# Designing a minibinder against a spider cystatin-like protein

The target is a cystatin-like protein from Theridiidae.

Target sequence: MSMHLNIFILFCMLSISYSMMTGGWTPVSDDNPDAHEHAKFAARKISASTNNLYHMKVTNVSNIRRQVVSGLNYKMTITLAPTECKKNQNVSRDEIENCPLLLCKAPLSCNVNLWVQAWLKEDGTKLTKSTCTPLPVDSNC

Starting minibinder sequence: QSAAELQRQLNHYQRVRAKYRDRRQELQQEGAEKHKKKIQLLSRFIDIVNQDIALTKAALAAQ

This is the structural model for those sequences.
């Protein structure tokens, strides 16, 4: 095996290791249960901060990345869809997840950052950034 | 990434892991069945941090 081939293989292995090891952002599976619980937390915070009369729930989670810091940082894209359940009703978190969607109200696509410090007794999850853009509504509305 | 930066990152990961381990032990002492879901969550976070510790140690050894 030539010296140039061995050097190339070594560079490739080091590049892969560096990319995986530097404490940067690593991808997380779109079906990761912890990430989905964090997405629901973000949805509750965003829904509470909006002027809309209806509770919103998560209908999609994608582009999930995670970073070890003082705790875990998450970045993800979430889709928030308004539901038929009104905010002036006493509905539980579980009841909101079962609310039918308002199909003729625009959902939001939100890029969110969360900081999770699971060792804290309280306030261990924080929504540190959210940027939301309305999605198109079905033309049949 | 320099060896000094990697060592600081390793020390940081080890401090984060200690915080998760201490909290898990506290919950286990309060009642492992009562806190089962939180204990499982903390254990998953410890596993994530352990992977990063192992990778950082390997990077230091390659210096």
């Amino acid at each position: 095996m030539s010296m140039h081939l061995n050097i190339f293989i070594l560079f490739c292995m080091l590049s892969i290791s560096y990319s995986m090891m530097t404490g940067g952002w690593t991808p997380v599976s779109d079906d990761n249960p912890d990430a989905h619980e964090h997405a629901k937390f973000a949805a509750r915070k965003i829904s509470a901060s909006t002027n809309n009369l209806y509770h919103m729930k998560v209908t999609n989670v994608s582009n999930i990345r995670r970073q070890v810091v003082s705790g875990l940082n998450y970045k993800m894209t979430i889709t928030l869809a308004p539901t038929e359940c009104k905010k002036n009703q006493n509905v539980s978190r579980d009841e909101i997840e079962n609310c039918p969607l308002l199909l003729c109200k625009a959902p939001l696509s939100c890029n969110v950052n969360l900081w999770v410090q699971a060792w804290l007794k309280e306030d261990g999850t924080k929504l540190t950034k959210s940027t939301c853009t309305p999605l198109p509504v079905d033309s049949n509305c | 990434q320099s060896a000094a930066e990697l060592q600081r990152q390793l020390n940081h990961y080890q401090r984060v892991r200690a915080k998760y381990r201490d909290r898990r032990q506290e919950l286990q002492q309060e009642g492992a069945e009562k806190h089962k879901k939180k204990i499982q969550l903390l254990s998953r976070f410890i596993d994530i941090v352990n992977q990063d510790i192992a990778l950082t140690k390997a990077a230091l050894a390659a210096q």

All structures and binding effects here are model predictions, and experiments might show something different.

## The two helices and the target's W119 loop

Step 1, I48D/V49R, is predicted to destabilize the complex. In the binder's second helix, I48 lies against target R66 and L72, while V49 grazes target V68. The variant has no reliable binding pose, perhaps because charged groups are costly to bury against leucine and valine. The starting design remains the parent sequence.

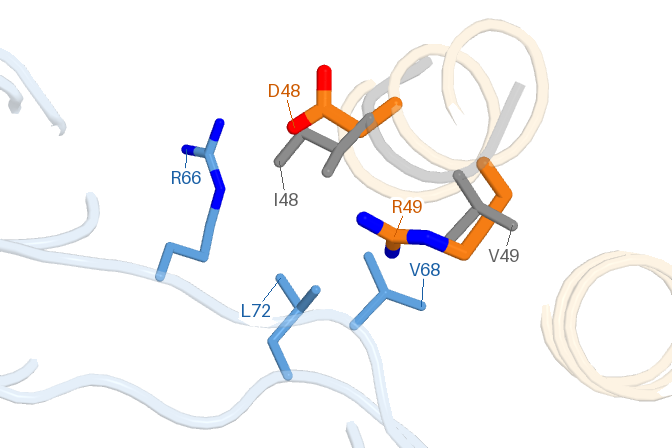
I48D/V49R laid onto the parent's pose near target R66, V68 and L72, with old side chains gray, new ones orange and target residues blue. Dashes in these pictures mark polar contacts in a single prediction; the text goes by what most predictions agree on, which may be fewer bonds.

In step 2, R23K is predicted to stabilize the complex greatly, and it enters the parent sequence. R23, in the first helix, touches target W119 but also crowds the positive target K121. Lysine keeps the tryptophan contact without that close approach, probably easing repulsion. The pose shifts too: binder Y20 gains a hydrogen bond to the target's V69 backbone and contact with G71, and binder L27 reaches W119. Binder K38 loses its bond to the target's A118 backbone, and binder I48 leaves L72.

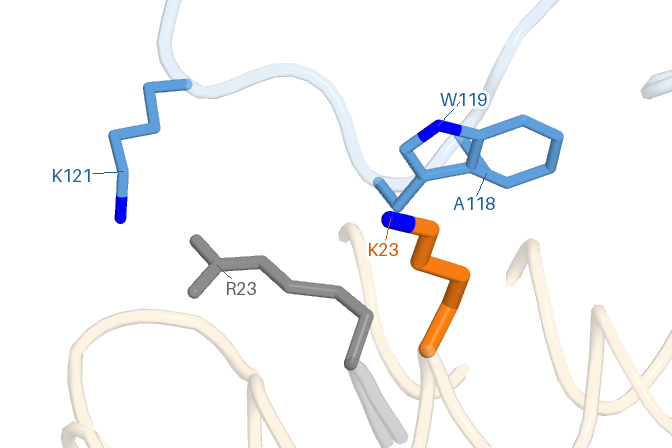
R23K beside target A118, W119 and K121.

Step 3 makes K19I/E30M, which is predicted to leave stability essentially unchanged and is not kept. Binder K19 gives up a hydrogen bond to target S70, and binder E30 a salt bridge to target K121. Neither replacement holds a steady contact, though binder V16 now meets target V69. These polar links may be worth little, as is common where water competes for them.

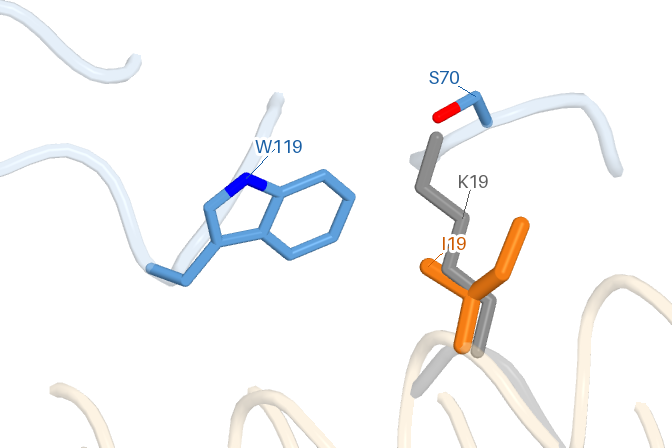
K19I near target S70 and W119.

## The faces meeting target V68 and A118

Q1S/Y13F/L55I, step 4, is predicted to destabilize the complex, so the parent sequence stands. Binder position 1 still touches target M20, and position 13 still rests against target V68. Binder I55 gains contact with target C12 and I16, while the E30 salt bridge disappears. These changes do not clearly explain the result.

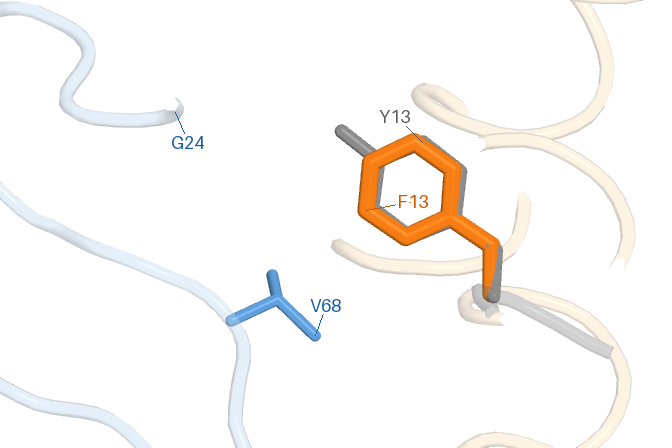
Y13F beside target G24 and V68.

For step 5, H12S/Y20F/K38Q, the prediction is a stabilized complex, and all three substitutions join the parent sequence. Binder position 12 moves its hydrogen bond from the target's V68 backbone to that of M21. Binder F20 loses tyrosine's bonds to the V69 and G71 backbone but keeps its ring against target G71 and W119. Binder Q38 bonds to the target backbone at A118 and L120, where lysine used L120 and K121. Removing another positive charge near K121 may help, but no single substitution can be credited.

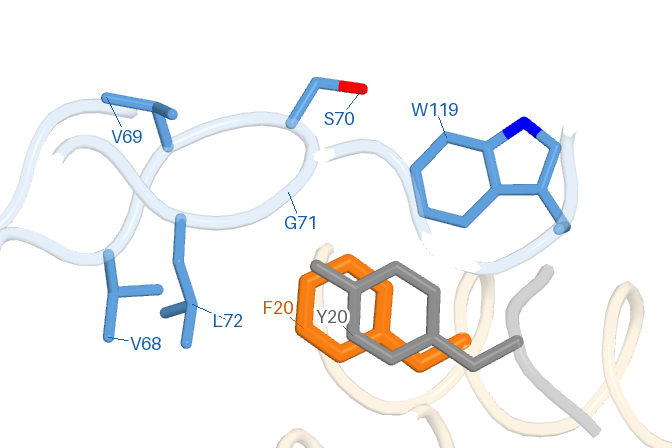
Y20F with target V68 through L72 and W119.

Step 6 is F45Y alone, and it is predicted to destabilize the complex severely. The binder's F45 ring sits among target G71, L72, V116 and A118. Tyrosine adds hydrogen bonds to the V116 and A118 backbone but loses nonpolar contact with V116. The new bonds may not repay the cost of stripping water from a hydroxyl and fitting it into this site. F45 stays.

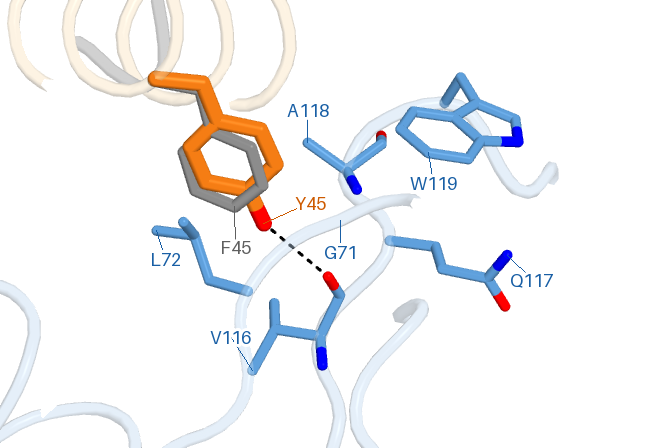
F45Y among target G71, L72 and V116 through W119.

A strongly destabilized complex is predicted in step 7, L27E/I48A/V49A, which is discarded. In the parent sequence these binder residues touch target W119, R66 and V68, respectively. The variant cannot be placed with confidence. Glutamate puts charge beside the tryptophan and the alanines remove nonpolar bulk, and either change could be responsible.

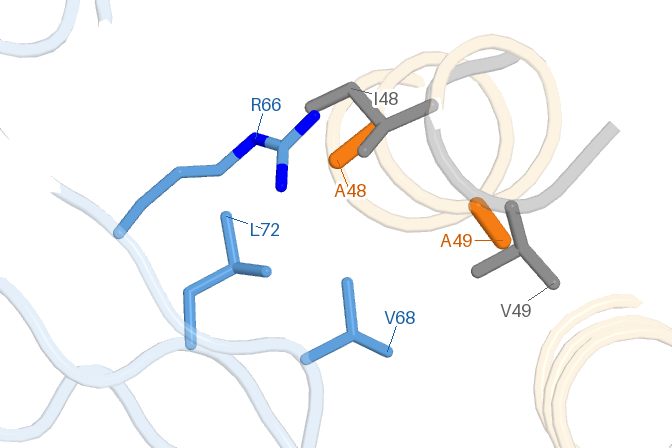
I48A/V49A near target R66, V68 and L72.

In step 8, S12H/F45Y is predicted to destabilize the complex and is set aside. Binder H12 loses serine's bond to the target's M21 backbone and only brushes V68 and V69. Binder Y45 again bonds to the target's V116 and A118 backbone, this time trading contact with G71 for W119. Binder L42 leaves target A118, while binder V16 gains target V69. Given step 6, tyrosine is the likelier cause.

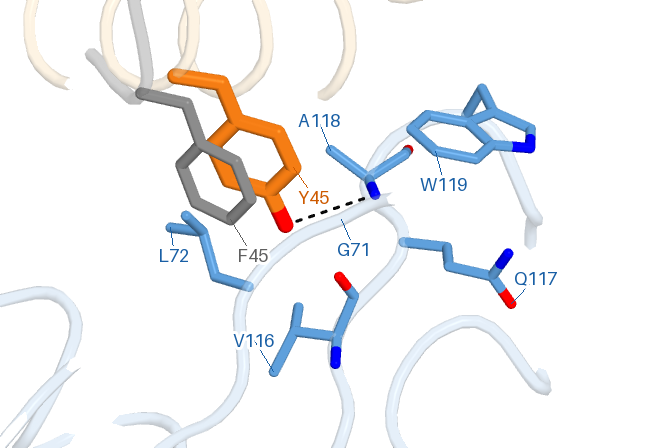
F45Y with target G71, L72, V116, A118 and W119.

## The target's M20–G24 stretch and the surface around G71

Step 9, S12H/V16M, is predicted to stabilize the complex and gives a new parent sequence. Binder V16 only skims target V68 and V69, whereas the longer, flexible methionine lies along V68, V69 and S70. Binder H12 replaces serine's bond to M21 with bonds to the target backbone at M20, G23 and V68, and nestles against M20, M21 and T22. Binder Y13 also gains a bond to the target's G24 backbone, and binder F20 reaches V68. Histidine makes none of these bonds in step 8, so its fit may depend on its neighbors.

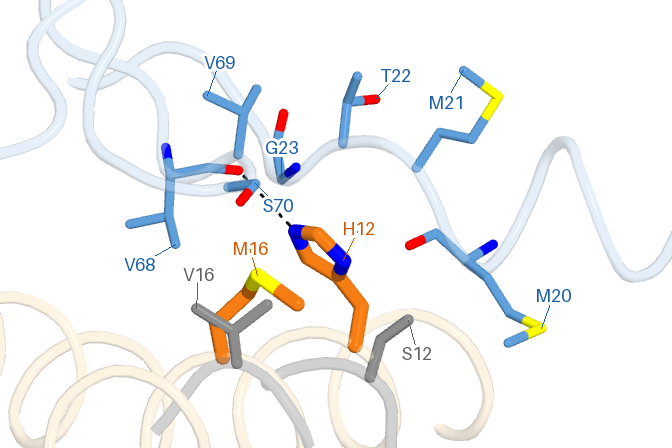
S12H/V16M beside target M20 through G23 and V68 through S70.

With F20M/L42E/D52E, step 10 is predicted to destabilize the complex greatly and is dropped. In the parent sequence, binder F20 spans target V68, G71 and W119, binder L42 covers target A118 and W119, and binder D52 hardly reaches target T26 and V68. No dependable pose emerges for the variant. Losing the ring and placing a carboxylate against nonpolar residues are both plausible causes.

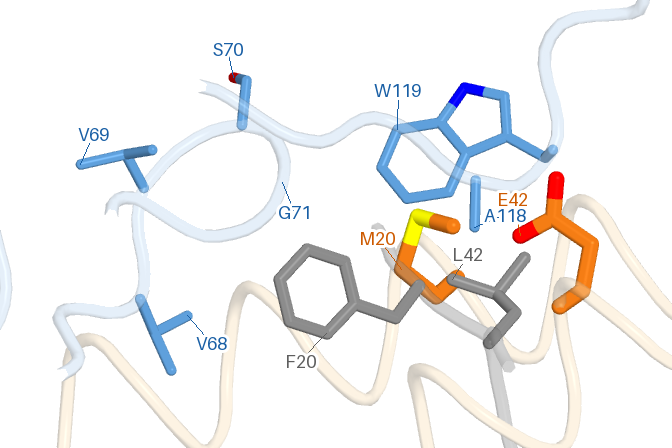
F20M/L42E near target V68 through G71, A118 and W119.

Step 11 combines R15K/E30R/F45Y, with no appreciable change in predicted stability, and the parent sequence is retained. Binder position 15 loses a marginal contact with target M20, and position 30 loses its salt bridge. Contacts of binder H12 with target M21 and binder H35 with target K121 also go. Y45 makes the same backbone bonds as before and exchanges nonpolar contact with target V116 for W119. Tyrosine's cost seems to depend on context, though the contacts do not show why it is tolerated here.

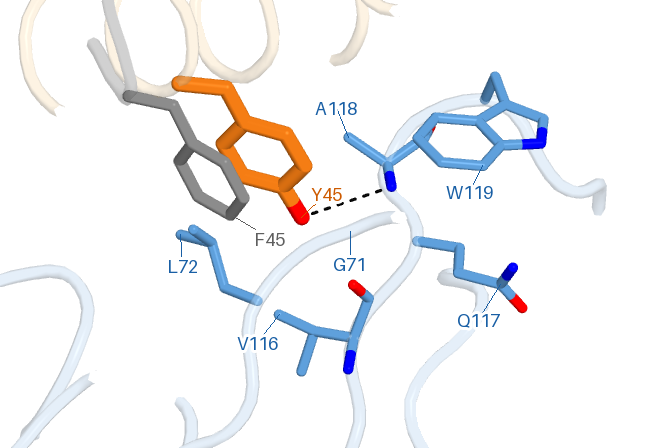
F45Y beside target G71, L72 and V116 through W119.

The single substitution F20L, step 12, is predicted to destabilize the complex sharply, so F20 stays. The contacts with target V68, G71 and W119 give way to an uncertain pose. Leucine is also hydrophobic, which suggests that shape matters: a flat ring can lie close over glycine and against tryptophan in a way that a shorter, branched chain cannot.

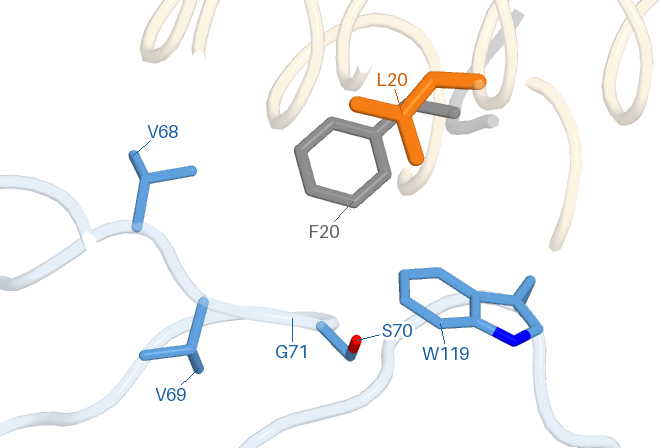
F20L with target V68 through G71 and W119.

## Polar contacts and their nonpolar neighbors

In step 13, K19Q/E30Q/F45H is predicted to destabilize the complex and is not adopted. Binder Q19 keeps the bond to target S70 but leaves W119, and binder Q30 forms no salt bridge. The smaller, more polar H45 bonds to the target's A118 backbone but loses V116. Binder I48 gains target L72, while binder Q38 loses its backbone bonds and binder H35 leaves target K121. Since positions 19 and 30 tolerate change in step 3, histidine is the main suspect.

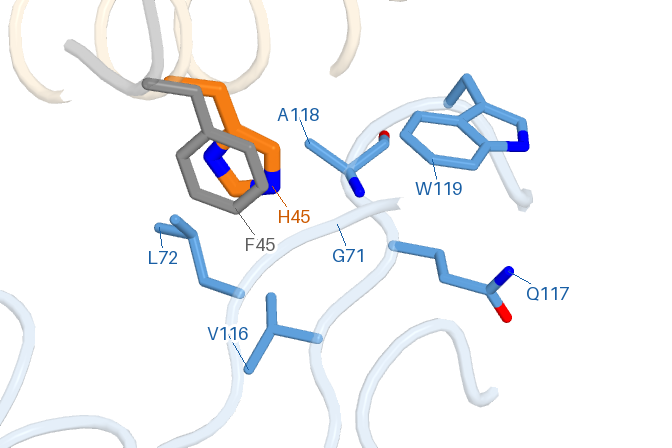
F45H among target G71, L72 and V116 through W119.

Step 14, Q38L/V49F, is predicted to destabilize the complex heavily and is also left behind. No convincing pose is found. Leucine's side chain cannot reproduce the bonds from binder Q38 to the target's A118 and L120 backbone, and phenylalanine may be too large for the space that binder V49 fills beside target V68.

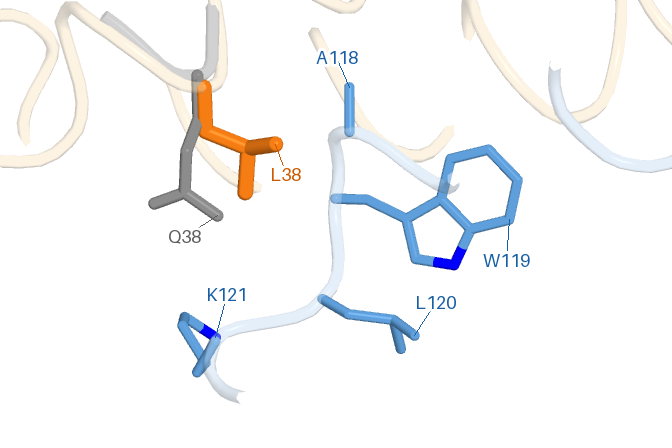
Q38L laid onto the parent's pose beside target A118 through K121.

H12Y/F20H, in step 15, is predicted to destabilize the complex, leaving the parent sequence unchanged. Binder Y12 touches target M21 through G23 and V68 but makes none of histidine's backbone bonds. Binder H20 holds only target W119. Binder M16 loses target V69 and S70, and binder K19 its bond to S70. Binder L41 and F45 gain W119, and F45 also V68, but this apparently does not make up for the first helix's looser fit.

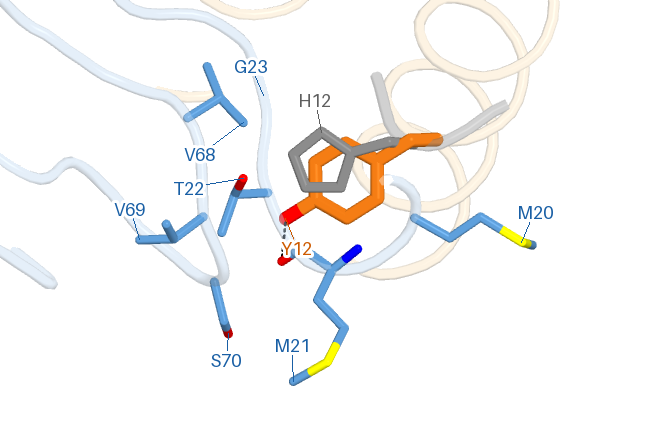
H12Y near target M20 through G23 and V68 through S70.

Step 16 makes E30R/R44M/V49Y, for which a greatly destabilized complex is predicted, and it is not kept. The variant's placement is unreliable. The substitutions remove the charge pairing of binder E30 with target K121 and of binder R44 with target D34, and put a bulky ring beside target V68. E30R is tolerated in step 11, which points toward the other two.

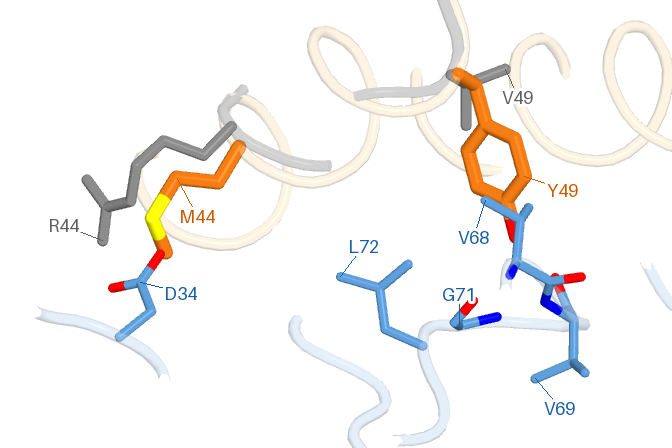
R44M/V49Y laid onto the parent's pose near target D34, V68, V69, G71 and L72.

## What this target wants from a binder

The best design comes from step 9 and differs from the start by V16M/Y20F/R23K/K38Q. It is predicted to form a far more stable complex, with a confidently modelled interface.

Its sequence: QSAAELQRQLNHYQRMRAKFRDKRQELQQEGAEKHKKQIQLLSRFIDIVNQDIALTKAALAAQ

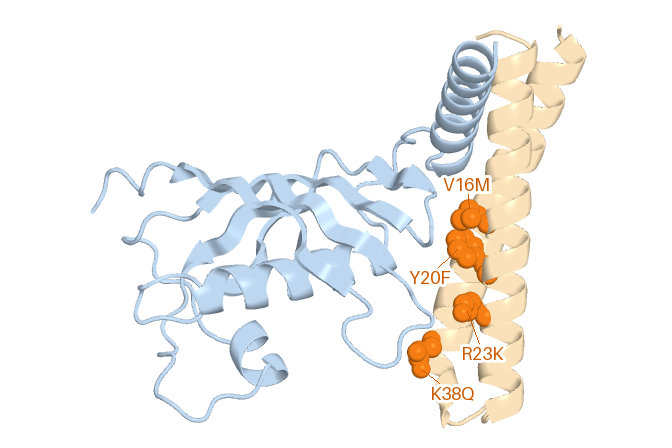
The whole final complex, with the target pale blue, the binder pale orange and side chains that differ from the start as orange spheres.

The predictions favor a nonpolar center built on two binder phenylalanines: F20 against target V68, G71 and W119, and F45 against target G71, L72, V116 and A118. Around them, binder M16 follows target V68 through S70, L27 and L42 meet W119, and I48 and V49 touch R66 and V68. Support for these aliphatic residues comes only from combined substitutions.

At the edges, the predictions favor side chains that bond to the target's backbone: binder H12 and Y13 along the M20–G24 stretch, and Q38 at A118 and L120. Lysine is clearly preferred to arginine at binder position 23, near target K121. The binder's R44 salt bridge to target D34 may be worth keeping, while the polar links of K19 and E30 look dispensable.

The predictions argue against leucine at binder position 20, added polarity at 45 and, less conclusively, charge at the aliphatic positions or a change of size at 49. An extra hydrogen bond is not in itself a predicted gain when it comes at the expense of nonpolar fit.